Stepwise mutation of a minibinder against an IS200-like transposase domain

The target is a transposase IS200-like domain-containing protein from Campylobacterota.

Target sequence: MSNYTRLYLDGYSYFITIVTQGRNPILIDNISLLRDSFKRSKQRYDYHIDAIIILPDHIHMIITPKHPQDYSKIITHIKRSFVYGLDKNLKEEAREKLTSSSYHRKLSGIWQKRFYEHTIRDEKDWLEKMNYIQHNAVKHEYAETWKQWQYSSFIKNP

Starting binder sequence: DKLLDELEAKLVIALMFGKVLLRKVKAELKAKGISDKDLKKLIKSAKNEIKYNREIVKKFFGQ

Structure prediction before any mutation:
Amino acid sequence: MSNYTRLYLDGYSYFITIVTQGRNPILIDNISLLRDSFKRSKQRYDYHIDAIIILPDHIHMIITPKHPQDYSKIITHIKRSFVYGLDKNLKEEAREKLTSSSYHRKLSGIWQKRFYEHTIRDEKDWLEKMNYIQHNAVKHEYAETWKQWQYSSFIKNP
Amino acid sequence: DKLLDELEAKLVIALMFGKVLLRKVKAELKAKGISDKDLKKLIKSAKNEIKYNREIVKKFFGQ
């Protein structure tokens, strides 16, 4: 029996991109903190990660929340958890680079303020986003093939 | 072999999507000269990758 039905193509799956401020390459160096941030979000929100890739300066993923309206809260929770646990000196350095406007709004300087969200509505869209995640490390020249980037749900089983 | 890796990549996504796309990708690969034996091996490898993908997400992200 195929487990790959089109149930997730009914408008409840989201393609998400989150990016560090200034494309600061801190995510891999802090991968255990990022893992813990996802685990904490899983304690608070019911959602499924269908595919994910983590690069030094950004994350692409497809998520399917049980309650579709939660997608933004899930992303916010992950981002805040990561910032909370991040090294104090790195946070201070990031805040020193902020514009005066961003500082008054109390932005961390760790993440870009906005994240990219695209609601997956049909089969073509799903295929394009899955392929994009599968090959993203190759696109950014971190790997020669899609299965060689260890911070991807598509990594080859050793 | 980078070519085989990309053929497997197509099969992984097709298996995740469903039987209609899988049939189309299988036909495409056979038209490119992939033997039935090699195709069966690639499909088996792709299924193992999907199983591993799910284990990685489960273990790493609390899923």

All structures and binding outcomes described here are computational predictions, and none has been measured.

The first step mutates the binder's Ser45 to Trp, at a third-helix position with no stable contact to the target. The mutation appears to impair predicted binding, and the starting design remains the incumbent, the best so far. The variant has no reliable bound structure, and no lost contact explains the result.

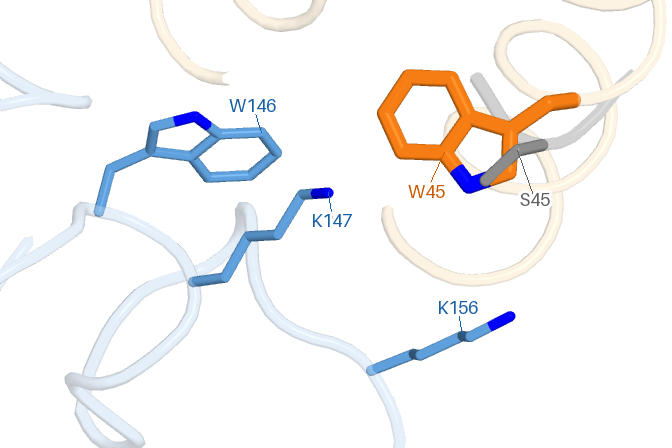
Ser45 to Trp near target Trp146, Lys147 and Lys156, with the old side chain gray, the new one orange and target residues blue. In every panel, a dashed line is a polar contact in that particular model; the text goes by what most predictions agree on, which may be fewer bonds.

Next comes Phe60 to Met, replacing a third-helix ring that rests against the target's Ile31 and Arg35. Owing to this mutation, the modelled complex weakens, and the incumbent stands. No dependable pose emerges; methionine may give up the ring's packing without offering Arg35 anything in return.

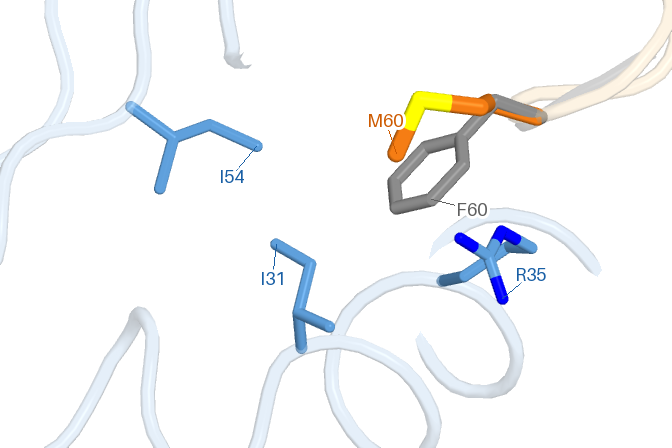
Phe60 to Met, with target Ile31, Arg35 and Ile54.

Tyr52, on the same helix, lies along the target's loop from Ile155 to Pro158. When Tyr52 to Ala is introduced into the incumbent, predicted binding is weakened, and the mutation is dropped. The binder cannot be placed with confidence, plausibly because a methyl group covers little of that loop.

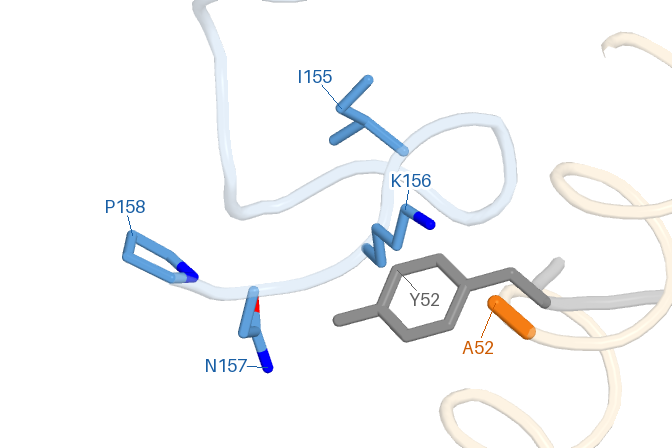
Tyr52 to Ala, with target Ile155, Lys156, Asn157 and Pro158.

Gly18 to His alters the loop after the binder's first helix, where the glycine makes no lasting target contact. This variant is a weaker predicted hit than the incumbent and is set aside. Its pose is uncertain, but the turn may need backbone angles that glycine adopts most easily.

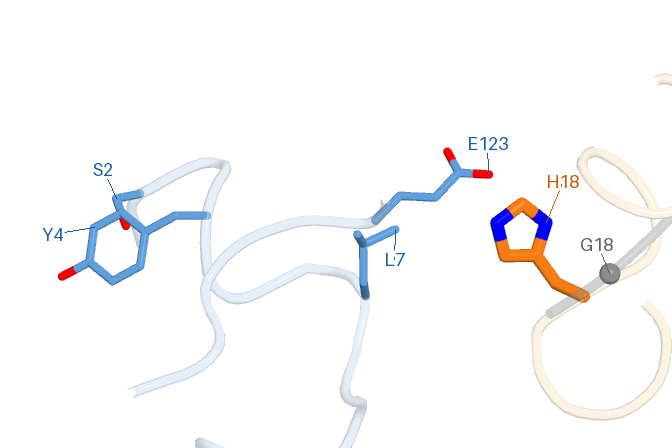
Gly18 to His, with target Ser2, Tyr4, Leu7 and Glu123.

Leu15 to Ile changes a first-helix residue that also lacks a persistent contact with the target. Relative to the incumbent, the mutation seems to favor complex formation in the model, and it is carried forward. Ile15 makes no regular contact either, so the interface does not explain the gain.

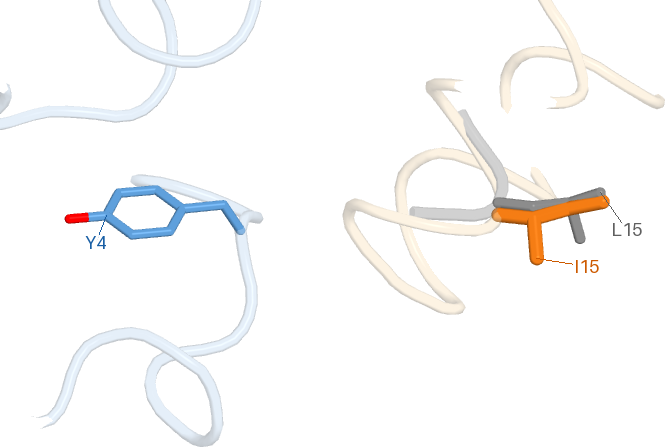
Leu15 to Ile, with target Tyr4.

Gln63 to Asn shortens the binder's C-terminal residue, which in the incumbent leans on the target's Lys42. The variant's predicted affinity probably stays level with the incumbent's, so Gln63 remains. Asn63 touches and hydrogen-bonds to Lys42, His48 and the backbone of Ile49, while the binder's Val57 reaches Ile49. The starting design makes these same contacts, which suggests that either amide serves.

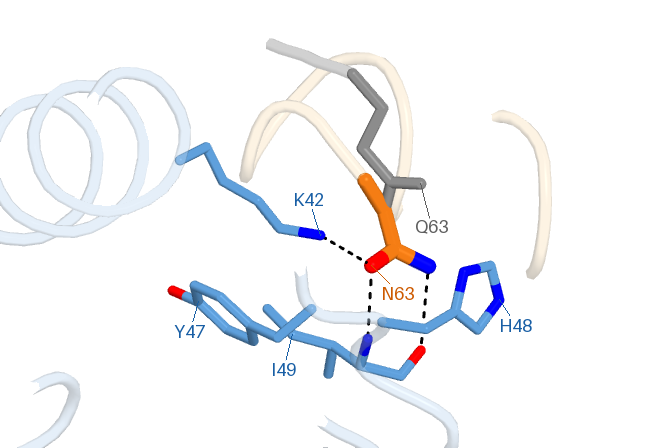
Gln63 to Asn, with target Lys42, Tyr47, His48 and Ile49.

Ala9 to Gln enlarges a first-helix residue that sits against the target's Trp146 and forms a backbone hydrogen bond with Gln134. The mutation appears to impair predicted binding severely and is discarded. No convincing pose remains, perhaps because the helix lies too close to the target here to admit a longer side chain.

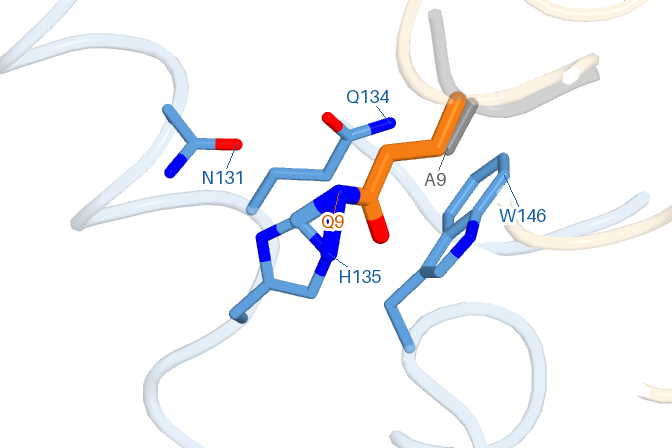
Ala9 to Gln, with target Asn131, Gln134, His135 and Trp146.

Val57 to Leu lengthens a third-helix side chain that touches the target's Ser153. Owing to this mutation, the modelled complex strengthens greatly, and the variant becomes the incumbent. Leu57 keeps Ser153 and adds the target's Ile49. Elsewhere, the binder's Lys59 gains a backbone hydrogen bond with Lys39, and Phe60 leaves Ile31. The extra carbon probably fills a hydrophobic space that valine reaches only in some models, and leucine also suits a helix better.

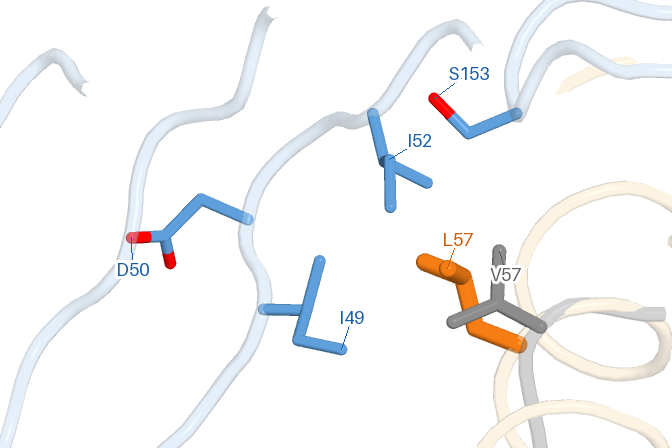
Val57 to Leu, with target Ile49, Asp50, Ile52 and Ser153.

Ala9 to Leu puts a hydrophobic side chain in place of the alanine that meets the target's Gln134 and Trp146. When it is introduced into the incumbent, predicted binding is sharply weakened, and Ala9 stays. The binder finds no trustworthy placement. As polar glutamine and nonpolar leucine fare alike, size is the likely obstacle.

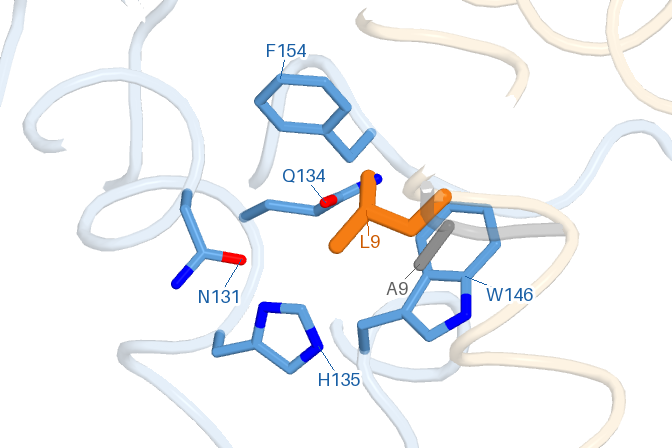
Ala9 to Leu, with the variant laid onto the earlier design's pose beside target Asn131, Gln134, His135, Trp146 and Phe154.

Glu8 to Asp shortens the neighboring residue, which lies against the target's Trp146 and forms a salt bridge with Lys147. The variant is a much weaker predicted hit than the incumbent and is not kept. Yet Asp8 preserves both interactions, and the binder's Phe60 even gains the target's Ile31 and Ile54. The contacts do not account for the loss, though aspartate's lower helix propensity could contribute.

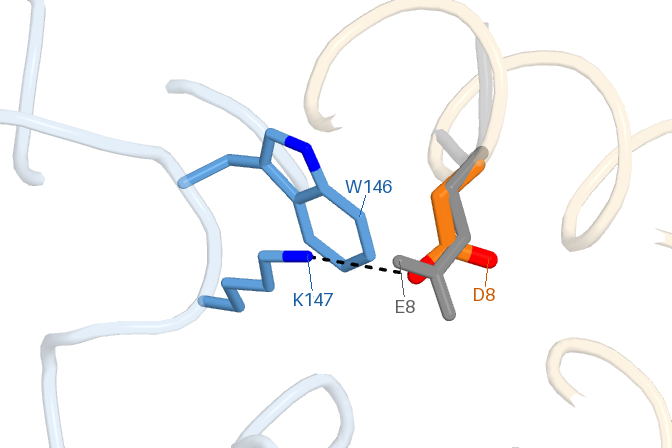
Glu8 to Asp, with target Trp146 and Lys147.

Tyr52 to Phe removes the hydroxyl from the ring covering the target's Ile155 to Pro158. Relative to the incumbent, this seems to leave modelled complex formation unaffected, and tyrosine is retained. Phe52 touches the same loop residues, implying that the ring does the work and the hydroxyl is dispensable.

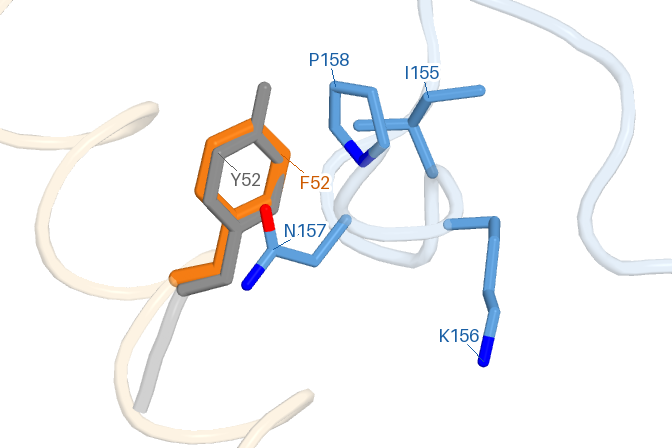
Tyr52 to Phe, with target Ile155, Lys156, Asn157 and Pro158.

Asn53 to Val replaces a third-helix amide that hydrogen-bonds to the backbone of the target's Ser153 and nestles against Ser153 and Phe154. The variant's predicted affinity probably sinks far below the incumbent's, and Asn53 stays. Val53 holds no steady contact, and the binder shifts. Its Glu49 loses the target's Lys156 and Asn157, and Leu21 loses Leu127, while Glu8, Ile13 and Lys19 make new contacts with the target's Lys147, Phe154 and Pro158, respectively. The amide's hydrogen bond, which a valine side chain cannot supply, likely holds this helix in register.

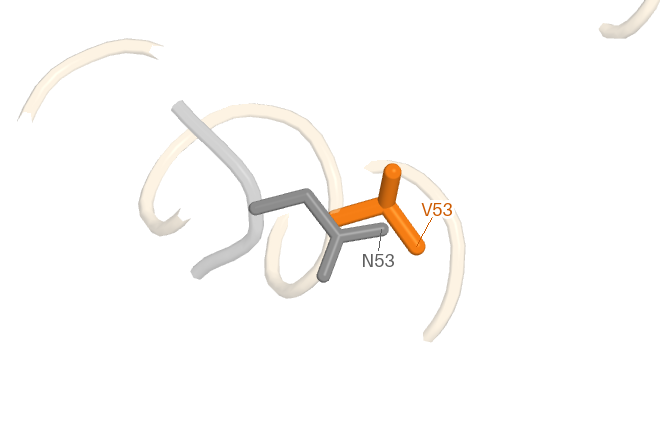
Asn53 to Val, with the old binder laid onto the new pose and no target residue near enough to draw.

Ala9 to Tyr brings an aromatic ring to the position that contacts the target's Trp146 and Gln134. It appears to impair predicted binding drastically, leaving the incumbent unchanged. No credible pose results. Amide, aliphatic and aromatic replacements all fit the inference that there is little room beyond a methyl group.

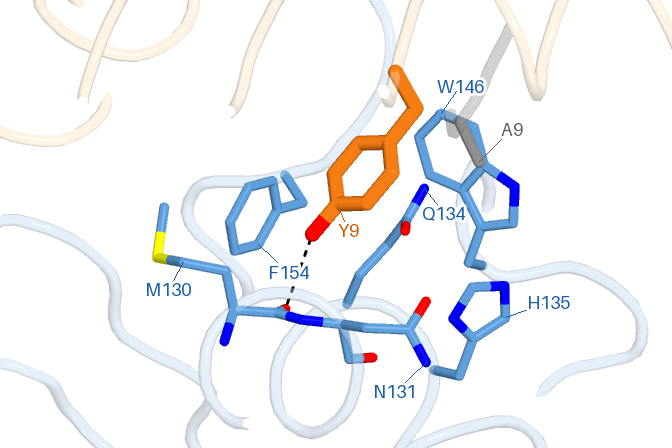
Ala9 to Tyr, with target Met130, Asn131, Gln134, His135, Trp146 and Phe154.

Tyr52 to Asn exchanges the ring spanning the target's Ile155 to Pro158 for a small polar group. Owing to this mutation, the modelled complex weakens considerably, and Tyr52 is kept. Asn52 reaches only Lys156. The binder's Asn53 gains a hydrogen bond to Ser153 and Ile56 meets Lys156, but Asp5 loses its salt bridge with the target's Lys147, and Glu49 lets go of Lys156 and Asn157. Together with the alanine and phenylalanine variants, this suggests that the loop prefers a broad aromatic surface.

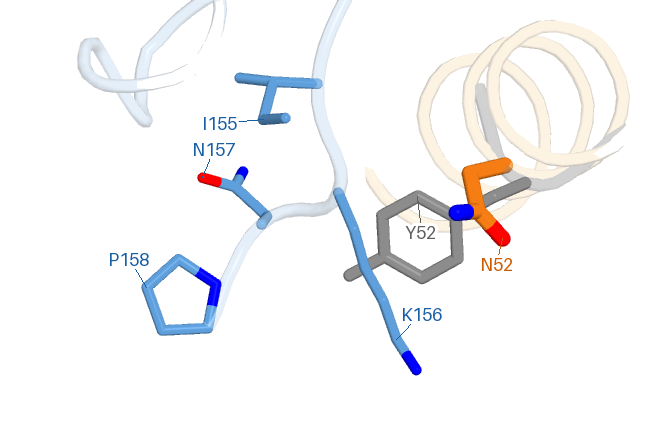
Tyr52 to Asn, with target Ile155, Lys156, Asn157 and Pro158.

Phe60 to Asp places a charge where the incumbent's ring now contacts only the target's Arg35. When it is introduced, predicted binding is improved, and the variant takes over as incumbent. Asp60 stays against Arg35 and adds a salt bridge to it. Charge pairing apparently repays the loss of the ring, as neutral methionine could not, although methionine was tried in an earlier background.

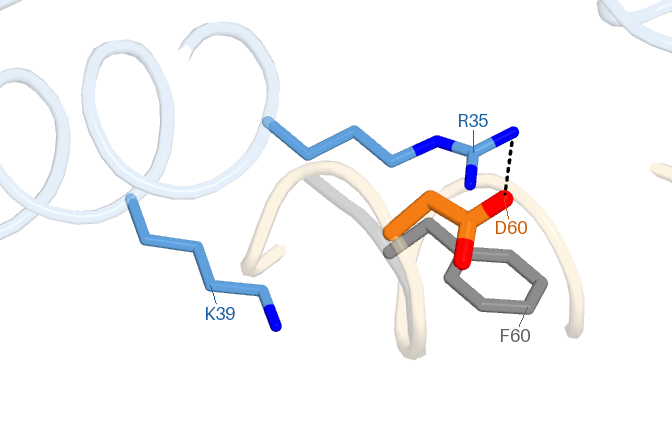
Phe60 to Asp, with target Arg35 and Lys39.

Ile13 to Ala trims a first-helix side chain lodged against the target's Met130, Asn131 and Gln134. The variant is a stronger predicted hit than the incumbent and replaces it. Ala13 keeps Met130 and forms a backbone hydrogen bond with Trp126. The binder's Glu6, Lys10 and Met16 gain packing against the target's His135, Leu127 and Asp50, respectively, while the Asp5 salt bridge to Lys147 and the contacts of Glu49 and Tyr52 with Asn157 disappear. The smaller side chain probably lets the helix settle closer to the target.

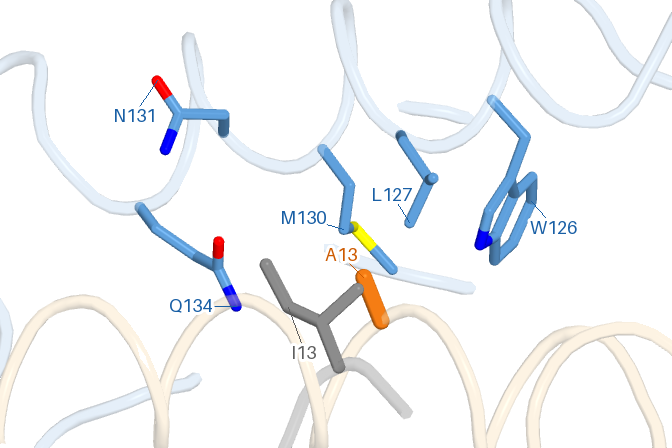
Ile13 to Ala, with target Trp126, Leu127, Met130, Asn131 and Gln134.

This variant is the best design overall, combining Leu15 to Ile, Val57 to Leu, Phe60 to Asp and Ile13 to Ala. It is predicted to bind far better than the starting design, with a confidently modelled interface.

Final binder sequence: DKLLDELEAKLVAAIMFGKVLLRKVKAELKAKGISDKDLKKLIKSAKNEIKYNREILKKDFGQ

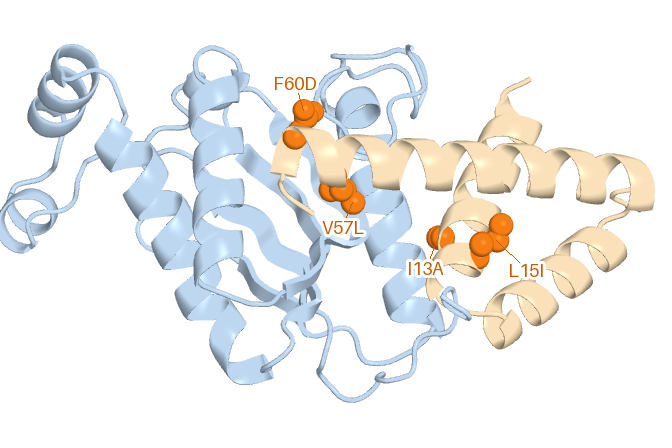
The whole final complex, with the target pale blue, the binder pale orange and the side chains that differ from the start as orange spheres.

On the binder's first helix, the predictions favor alanine at positions 9 and 13, facing the target's Trp146 and Met130, and glutamate over aspartate at position 8, paired with Lys147. The binder's Val12, Met16, Phe17 and Leu21 supply hydrophobic packing across the target's Trp126, Leu127, Met130 and Phe154, though they were never varied. Outside the contact surface, Ile15 and Gly18 are preferred.

On the third helix, the predictions favor a hydrogen-bonding Asn53 against the target's Ser153, Leu57 reaching Ile49, and an acidic Asp60 opposite Arg35. The unvaried Phe61 packs against the target's Phe38, Ile49, Ile52 and Ile54, and either amide at position 63 can engage Lys42 and His48. An aromatic ring is favored at position 52, although Tyr52 has no steady contact in the final model. The changes to avoid are bulk at position 9, tryptophan at 45, small side chains at 52, valine at 53 and methionine at 60.